The starting design was a 68-residue helical minibinder against a BlaI/MecI/CopY family transcriptional regulator from Lachnospiraceae.

Target: MNFLNLSPAEAEIMDLLWEGGERTNRELLISLNANGRDWKRQTLNTLLTRLIAKDLVKKSGHKFAAKLSKEEYSSVQTRSILETMYDGSLVNFVTAFAGGCQLSEEEASELRKLLDEKDWDIQ

Starting binder: SSAVEREIAEEVAFFERAAYKVQERFVRLLARVSGASPEEIEKFERNFERSLEKAKKKIVKRLRKELQ

A model of the two together, with the target as the first chain:
């Protein structure tokens, strides 16, 4: 999944789906054009196809919905960014982040939540 | 070619903006840790920025291969 290629237009589509739930192409097009875009249906369909390929949108019949909650997406994006920056080693990130201090259980839990860490050995 | 360089610049800028939002979230968490000194926060920030600059260079190299 390539979250780094989420264009401003794609981000606007995701915001509509997160706030409004399932939408048809027509409903999305009306909202996007009301916000100052001037798109044709085919342009929107191309962007929706790209979002489906990124596994961020699912289609059921004629309706489109976000596959992840906004919070889930934020956690996945955060993890993807950190993995890119630290050569796939979140241990290196954690060491840089907390190498000089002890985290409380509450602080460690908050860190895990922000990183969506289930498999990480933070040792 | 000018269009390719603009596209590369936009992708790098998007990554950089997202990375700084991530840094801000973790700096706020680190500032709440009772043992974290200002020096430790600055050390984290310098390490993060160094890692960010390395990542930006890798992204540029990859995109030049992909977009040429």
């Amino acid at each position: 999944m390539n979250f780094l290629n989420l264009s401003p237009a794609e981000a606007e589509i995701m915001d509509l789906l997160w706030e409004g739930g399932e939408r048809t192409n027509r409903e999305l097009l009306i909202s996007l054009n009301a916000n100052g875009r001037d798109w044709k249906r085919q342009t929107l369909n191309t962007l929706l196809t790209r979002l489906i390929a990124k596994d961020l949108v699912k289609k059921s019949g004629h309706k489109f919905a976000a596959k992840l909650s906004k919070e889930e997406y934020s956690s996945v994006q955060t993890r993807s960014i950190l993995e890119t920056m630290y050569d796939g080693s979140l241990v290196n990130f954690v060491t840089a982040f907390a190498g000089g201090c002890q985290l409380s259980e509450e602080e460690a839990s908050e860190l895990r939540k922000l990183l969506d860490e289930k498999d990480w050995d933070i040792q | 070619s000018s269009a390719v360089e603009r596209e590369i610049a936009e992708e790098v800028a998007f990554f950089e903006r997202a990375a700084y939002k991530v840094q801000e979230r973790f700096v706020r968490l680190l500032a709440r840790v009772s043992g974290a000194s200002p020096e430790e926060i600055e050390k984290f920030e310098r390490n993060f920025e160094r890692s960010l600059e390395k990542a930006k260079k890798k992204i540029v190299k990859r995109l030049r291969k992909e977009l040429q």

On the binder's first helix, Phe15 and Val22 rested on the target's Thr78 to Met85 stretch, while Phe26 sat among the target's Leu82, Phe93, Phe97, Leu111, Leu114 and Leu115. From the second helix, Phe44 and Phe48 met target Phe93, and Ala55 lay against target Thr84 and Met85. Binder Arg32 and Lys58 formed salt bridges with target Glu110 and Asp87, respectively. All structures and binding changes here came from computer predictions, with nothing measured at the bench.

## Step 1: V22I

V22I gave a better predicted binder and became the current lead. Valine had touched the target's Thr78 and Leu82, and isoleucine kept both while reaching Ile81. The extra carbon probably filled out this largely nonpolar patch, although binder Phe26 lost contact with target Leu82.

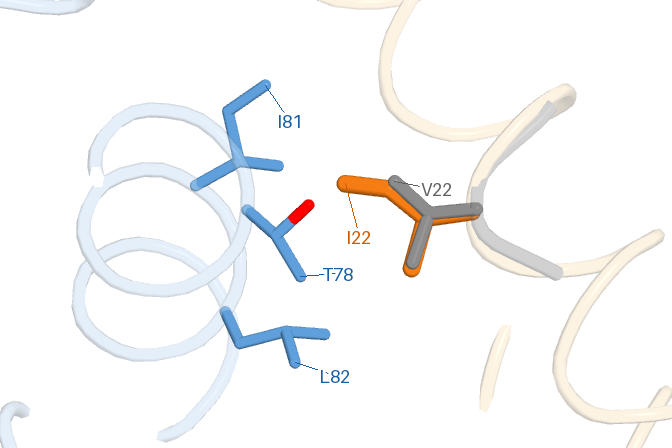
V22I beside target Thr78, Ile81 and Leu82, with the old side chain gray, the new one orange and the target's residues blue. Here and below, any dashes link polar atoms that lie close in one sampled model; the discussion ignores those that don't recur across predictions.

## Step 2: F26L

With F26L, computed binding stayed about level, so the lead kept phenylalanine. Leucine still met the target's Phe93 and Phe97 but no longer reached Leu111, Leu114 or Leu115. Those losses would suggest a penalty, so the contacts did not explain the result.

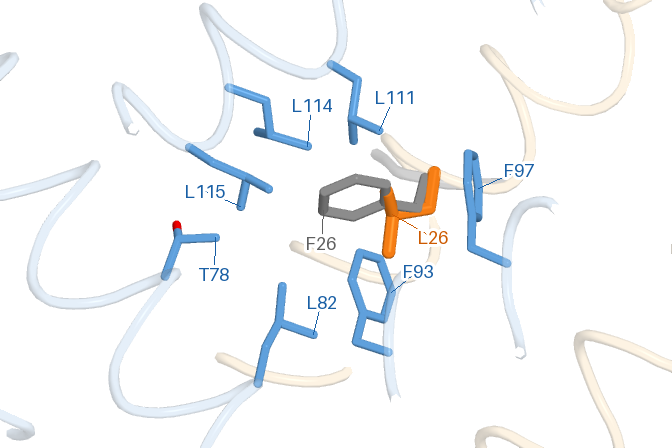
F26L among target Phe93, Phe97, Leu111, Leu114 and Leu115.

## Step 3: F14D and N47V

F14D with N47V weakened predicted binding, and neither was kept. Aspartate at 14 traded the target's Asn5 for Leu6 and Ser7. Valine at 47 could not make asparagine's hydrogen bond to target Tyr86 and only grazed it. Binder Phe15 also lost target Phe3. Either mutation could have been responsible.

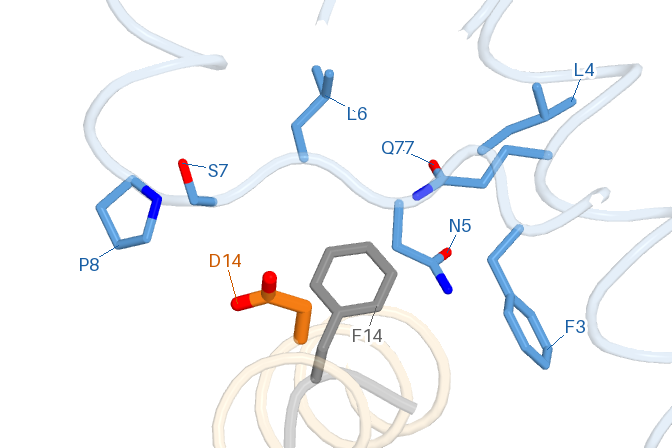
F14D near target Phe3, Asn5, Leu6 and Ser7.

## Step 4: F26Y and F48L

Predicted affinity was far lower with F26Y and F48L, leaving the lead unchanged. The variant could not be placed reliably on the target. Both phenylalanines had touched target Phe93, so burying a hydroxyl at 26 or removing the ring at 48 may have disturbed the hydrophobic core.

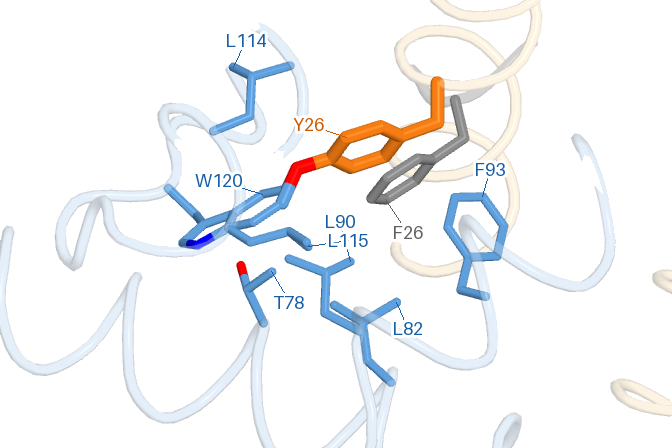
F26Y with target Leu82, Phe93, Leu114 and Leu115.

## Step 5: F48L and S51N

Pairing F48L with S51N made a much poorer predicted binder, also discarded. In the lead, Phe48 had covered the target's Met85 and Phe93, and Ser51 had fitted against its Met85 and Tyr86. No dependable pose emerged. The recurrence of F48L made it a suspect, though the bulkier asparagine could also have mattered.

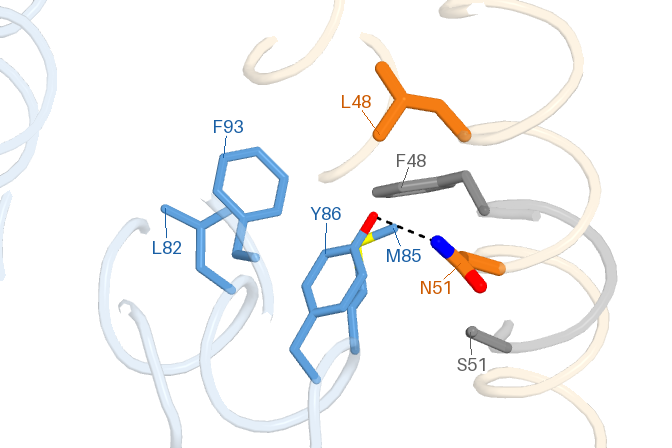
F48L and S51N near target Leu82, Met85, Tyr86 and Phe93.

## Step 6: F15V and A55Y

F15V and A55Y together were predicted to destabilize the complex severely and were dropped. Both original residues had lain on the target's Thr84 and Met85, with Phe15 also reaching its Phe3 and Ile81. The variant's placement was uncertain, but valine may have left a gap, or tyrosine may have crowded alanine's spot.

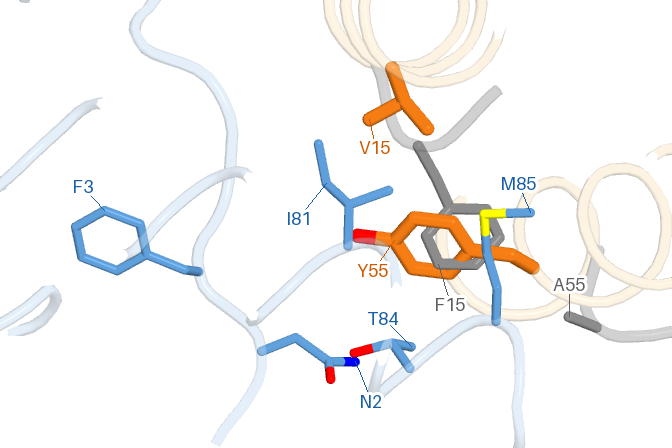
A55Y and F15V around target Phe3, Ile81, Thr84 and Met85.

## Step 7: S34R and L52V

Computed binding went up with S34R and L52V, and both entered the lead. Serine had made no lasting contact, whereas arginine formed a salt bridge with the target's Glu107 and hydrogen bonds to the backbone of its Phe97 and Ala98. Valine at 52 settled onto target Met85, which leucine had only brushed. Either gain could have offset the loss of binder Arg32's salt bridge to target Glu110.

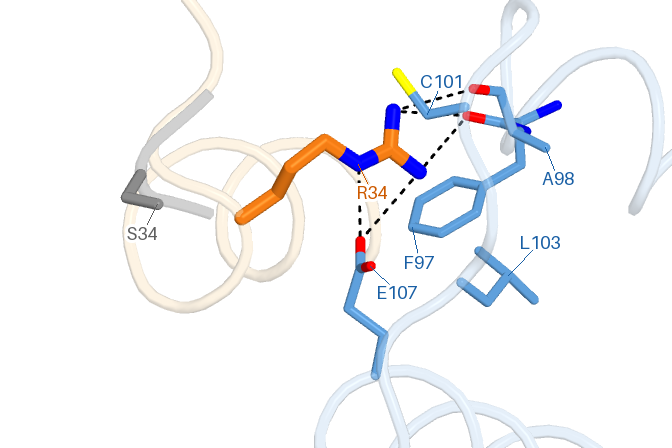
S34R with target Phe97, Ala98 and Glu107, the old binder overlaid on the new pose.

## Step 8: F14Q

F14Q left predicted affinity essentially unchanged and was not adopted. Phenylalanine had touched the target's Phe3, Asn5 and Gln77, while glutamine kept only Asn5. Binder Glu11 also lost its hydrogen bond to that asparagine. These contacts apparently contributed little.

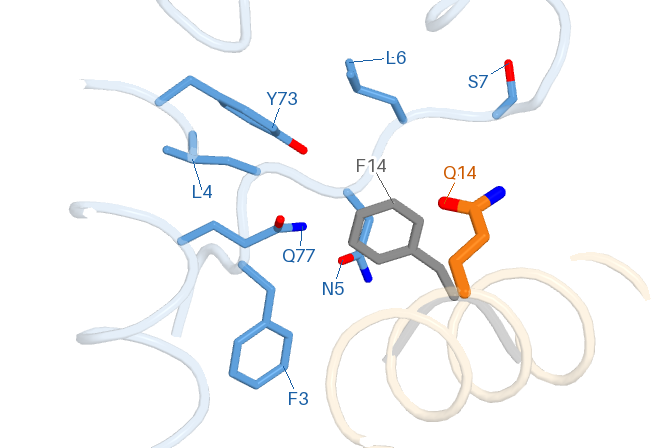
F14Q near target Phe3, Asn5 and Gln77.

## Step 9: A18G

Predicted binding was weaker after A18G, so alanine stayed. It had only skimmed the target's Gln77 and Ile81, and glycine still skimmed Ile81. Elsewhere, hydrogen bonds from binder Arg25 to target Ser74 and binder Asn47 to target Tyr86 disappeared. Glycine favors helices less than alanine does, so the cost may have come from a looser helix.

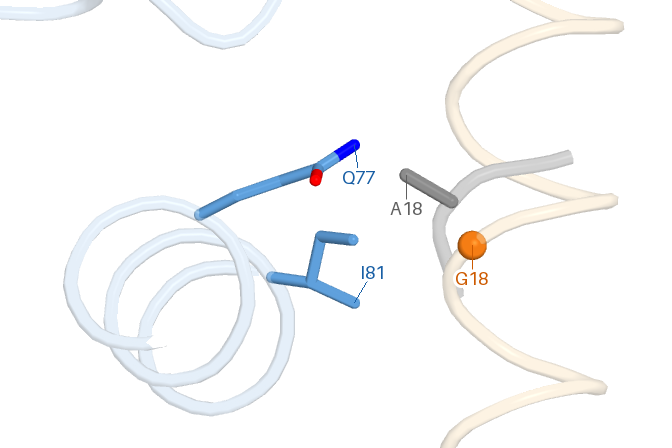
A18G opposite target Gln77 and Ile81.

## Step 10: L29I and A55D

Computed binding fell steeply with L29I and A55D, and the lead stood. Leu29 had rested on the target's Phe97 and Glu110, and Ala55 on its Thr84 and Met85. With no trustworthy pose, the cause was unclear, although putting a charge against methionine was the harsher chemical change.

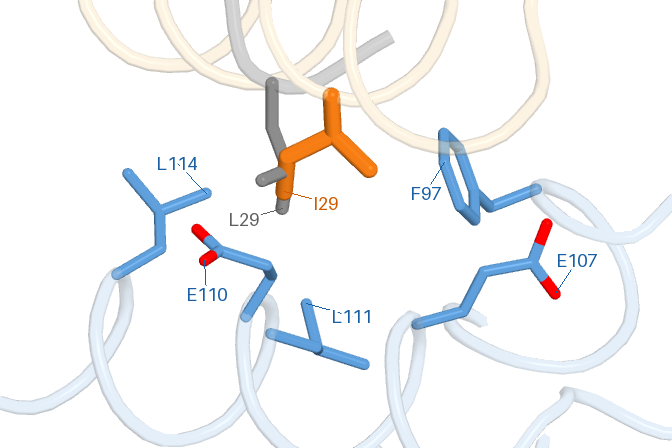
L29I near target Phe97, Glu110, Leu111 and Leu114.

## Step 11: L30W and A55I

The combination of L30W and A55I had far lower predicted affinity and was set aside. No convincing complex was modelled. Leu30 had touched the target's Phe97, and Ala55 its Thr84 and Met85. Both replacements were hydrophobic but larger, so either may have lacked room.

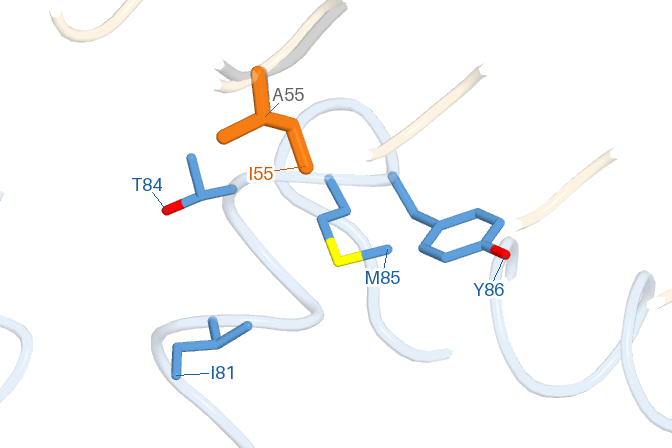
A55I near target Thr84 and Met85, the variant superimposed on the earlier design's pose.

## Step 12: E11M and A55I

E11M with A55I was a much poorer predicted binder and went no further. Its pose was again unresolved. Methionine could not replace Glu11's hydrogen bond to target Asn5, but that bond had vanished harmlessly in step 8. This pointed toward isoleucine crowding the target's Thr84 and Met85, without proving it.

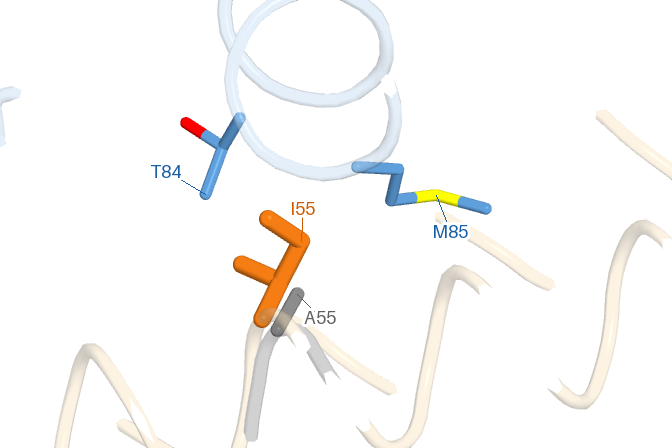
A55I against target Thr84 and Met85, with the variant placed on the earlier design's pose.

## Step 13: F14L and L29I

F14L and L29I were predicted to stabilize the complex, and both were carried forward. Isoleucine at 29 kept the target's Phe97 and Glu110 and added Leu111. Leucine at 14 retained only target Asn5, much like the neutral glutamine, making isoleucine the likelier contributor, though it was never tested alone. Binder Lys58 swapped its salt bridge with target Asp87 for a hydrogen bond to the target's Thr84 backbone. In hindsight, A55D looked the more probable problem in step 10.

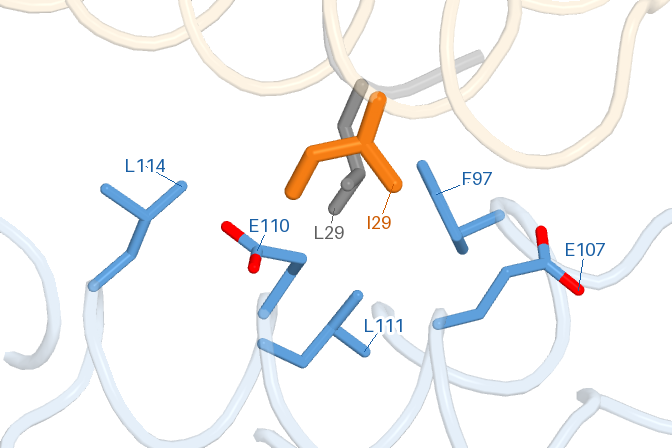
L29I alongside target Phe97, Glu110 and Leu111.

## Step 14: I29K

I29K made predicted binding much weaker, so isoleucine remained. Lysine gave up the target's Phe97, Glu110 and Leu111, touching only Leu114. It formed no salt bridge with that glutamate, which suggested that this position needed nonpolar packing more than a complementary charge.

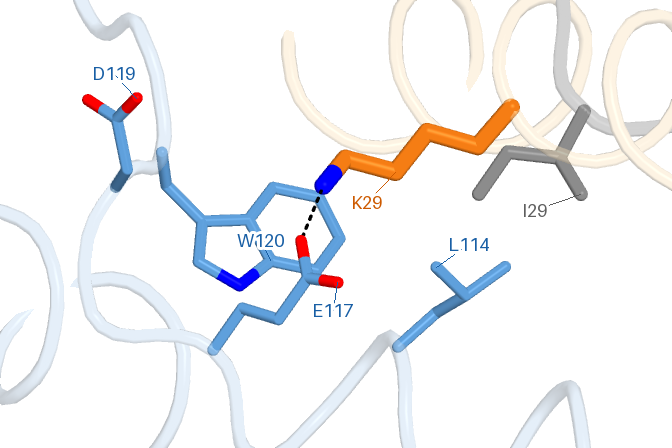
I29K near target Leu114, Glu117, Asp119 and Trp120, the old binder overlaid on the new pose.

## Step 15: F48Y

F48Y was neither a clearly better nor a poorer predicted binder, and the lead was retained. Tyrosine met the same target residues as phenylalanine: Leu82, Met85 and Phe93. The ring apparently did the work, with the hydroxyl merely tolerated.

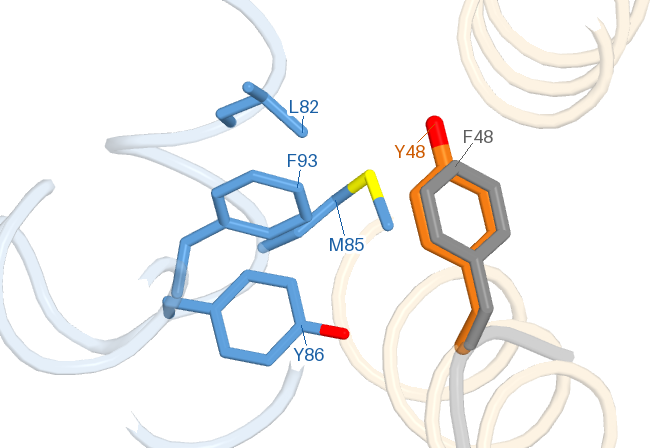
F48Y among target Leu82, Met85, Tyr86 and Phe93.

## Step 16: E11K and A18F

E11K plus A18F sent computed binding sharply down, and both were rejected. By now Glu11 only grazed the target's Asn5, while Ala18 lightly touched its Asn5, Gln77 and Ile81. The variant had no reliable placement. A ring may not have fitted at 18, but the charge reversal at 11 could not be excluded.

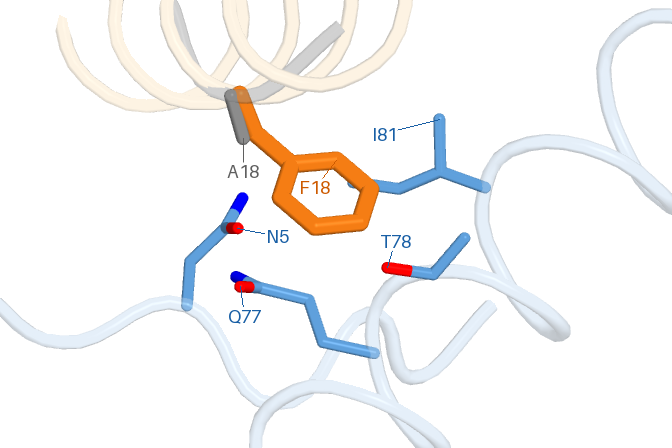
A18F near target Asn5, Gln77 and Ile81, the variant superimposed on the earlier design's pose.

## Step 17: N47M and S51D

N47M and S51D were predicted to destabilize the complex greatly, so the lead held. Methionine at 47 exchanged a hydrogen bond to the target's Tyr86 for contact with its Ala96. Aspartate at 51 bonded to Tyr86 instead but lost serine's contact with target Met85. Binder Lys54 lost its salt bridge to target Asp87, while Lys58 regained one. A carboxylate so near that nonpolar patch may have been costly, though the mutations were not separated.

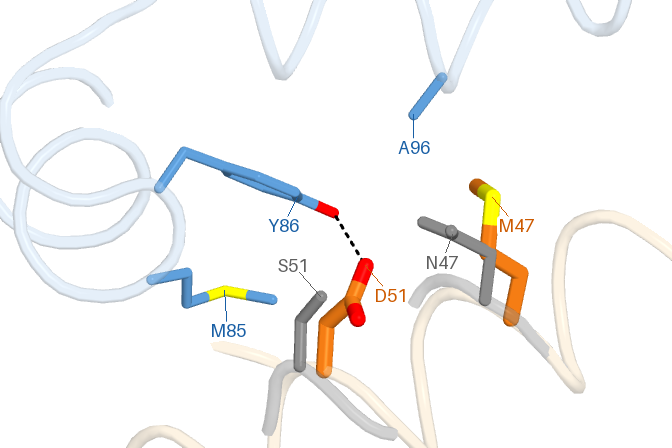
S51D and N47M with target Met85, Tyr86 and Ala96.

## Step 18: F48R and K54E

Predicted affinity was far lower for F48R with K54E, and neither was taken up. Arginine lost the ring's contacts with the target's Leu82, Met85 and Phe93, and glutamate lost lysine's salt bridge to target Asp87. The binder shifted, leaving neither new residue in stable contact. A charge in the hydrophobic core and repulsion from Asp87 were both plausible causes.

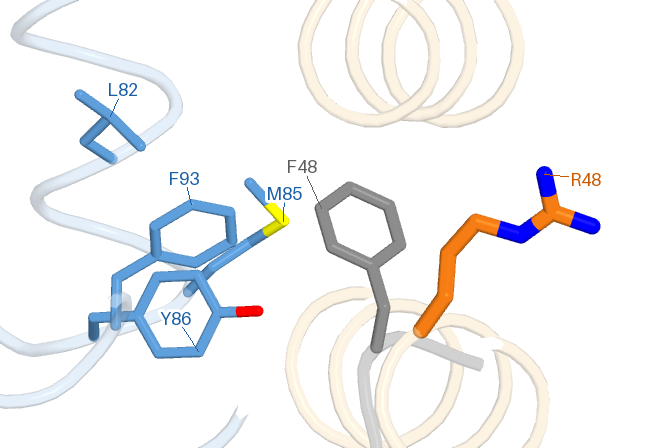
F48R near target Leu82, Met85, Tyr86 and Phe93.

## The final design and the target's preferences

The best design was the lead from step 13, carrying F14L, V22I, L29I, S34R and L52V. It was a far better predicted binder than the start, with a confidently modelled interface.

Final binder: SSAVEREIAEEVALFERAAYKIQERFVRILARVRGASPEEIEKFERNFERSVEKAKKKIVKRLRKELQ

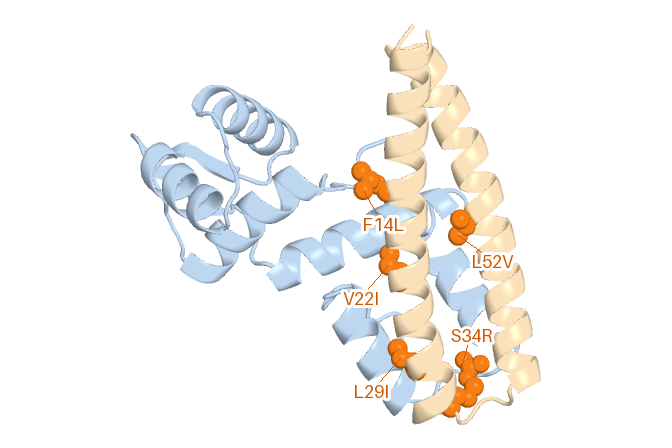
The final complex, with the target pale blue, the binder pale orange and side chains that differ from the start as orange spheres.

The predictions favored a hydrophobic core, with binder Phe15, Ile22, Phe48 and Val52 over the target's Ile81, Leu82 and Met85, and binder Phe26, Ile29, Leu30 and Phe44 around its Phe93, Phe97 and Leu111. Isoleucine suited 22 and apparently 29. Either phenylalanine or tyrosine served at 48, position 26 tolerated leucine, and 14 needed no ring.

Around that core, the favored design placed polar side chains opposite specific target partners: Arg25 with Ser74, Arg34 with Glu107 and nearby backbone, Asn47 with Tyr86, and Lys54 with Asp87.

The clearest things to avoid were lysine at binder position 29 and glycine at 18, each tested alone. Evidence from paired mutations, and so less certain, favored keeping Ala18, Ser51 and Ala55 small, retaining the ring at 48, and keeping new charges away from the target's Met85 patch.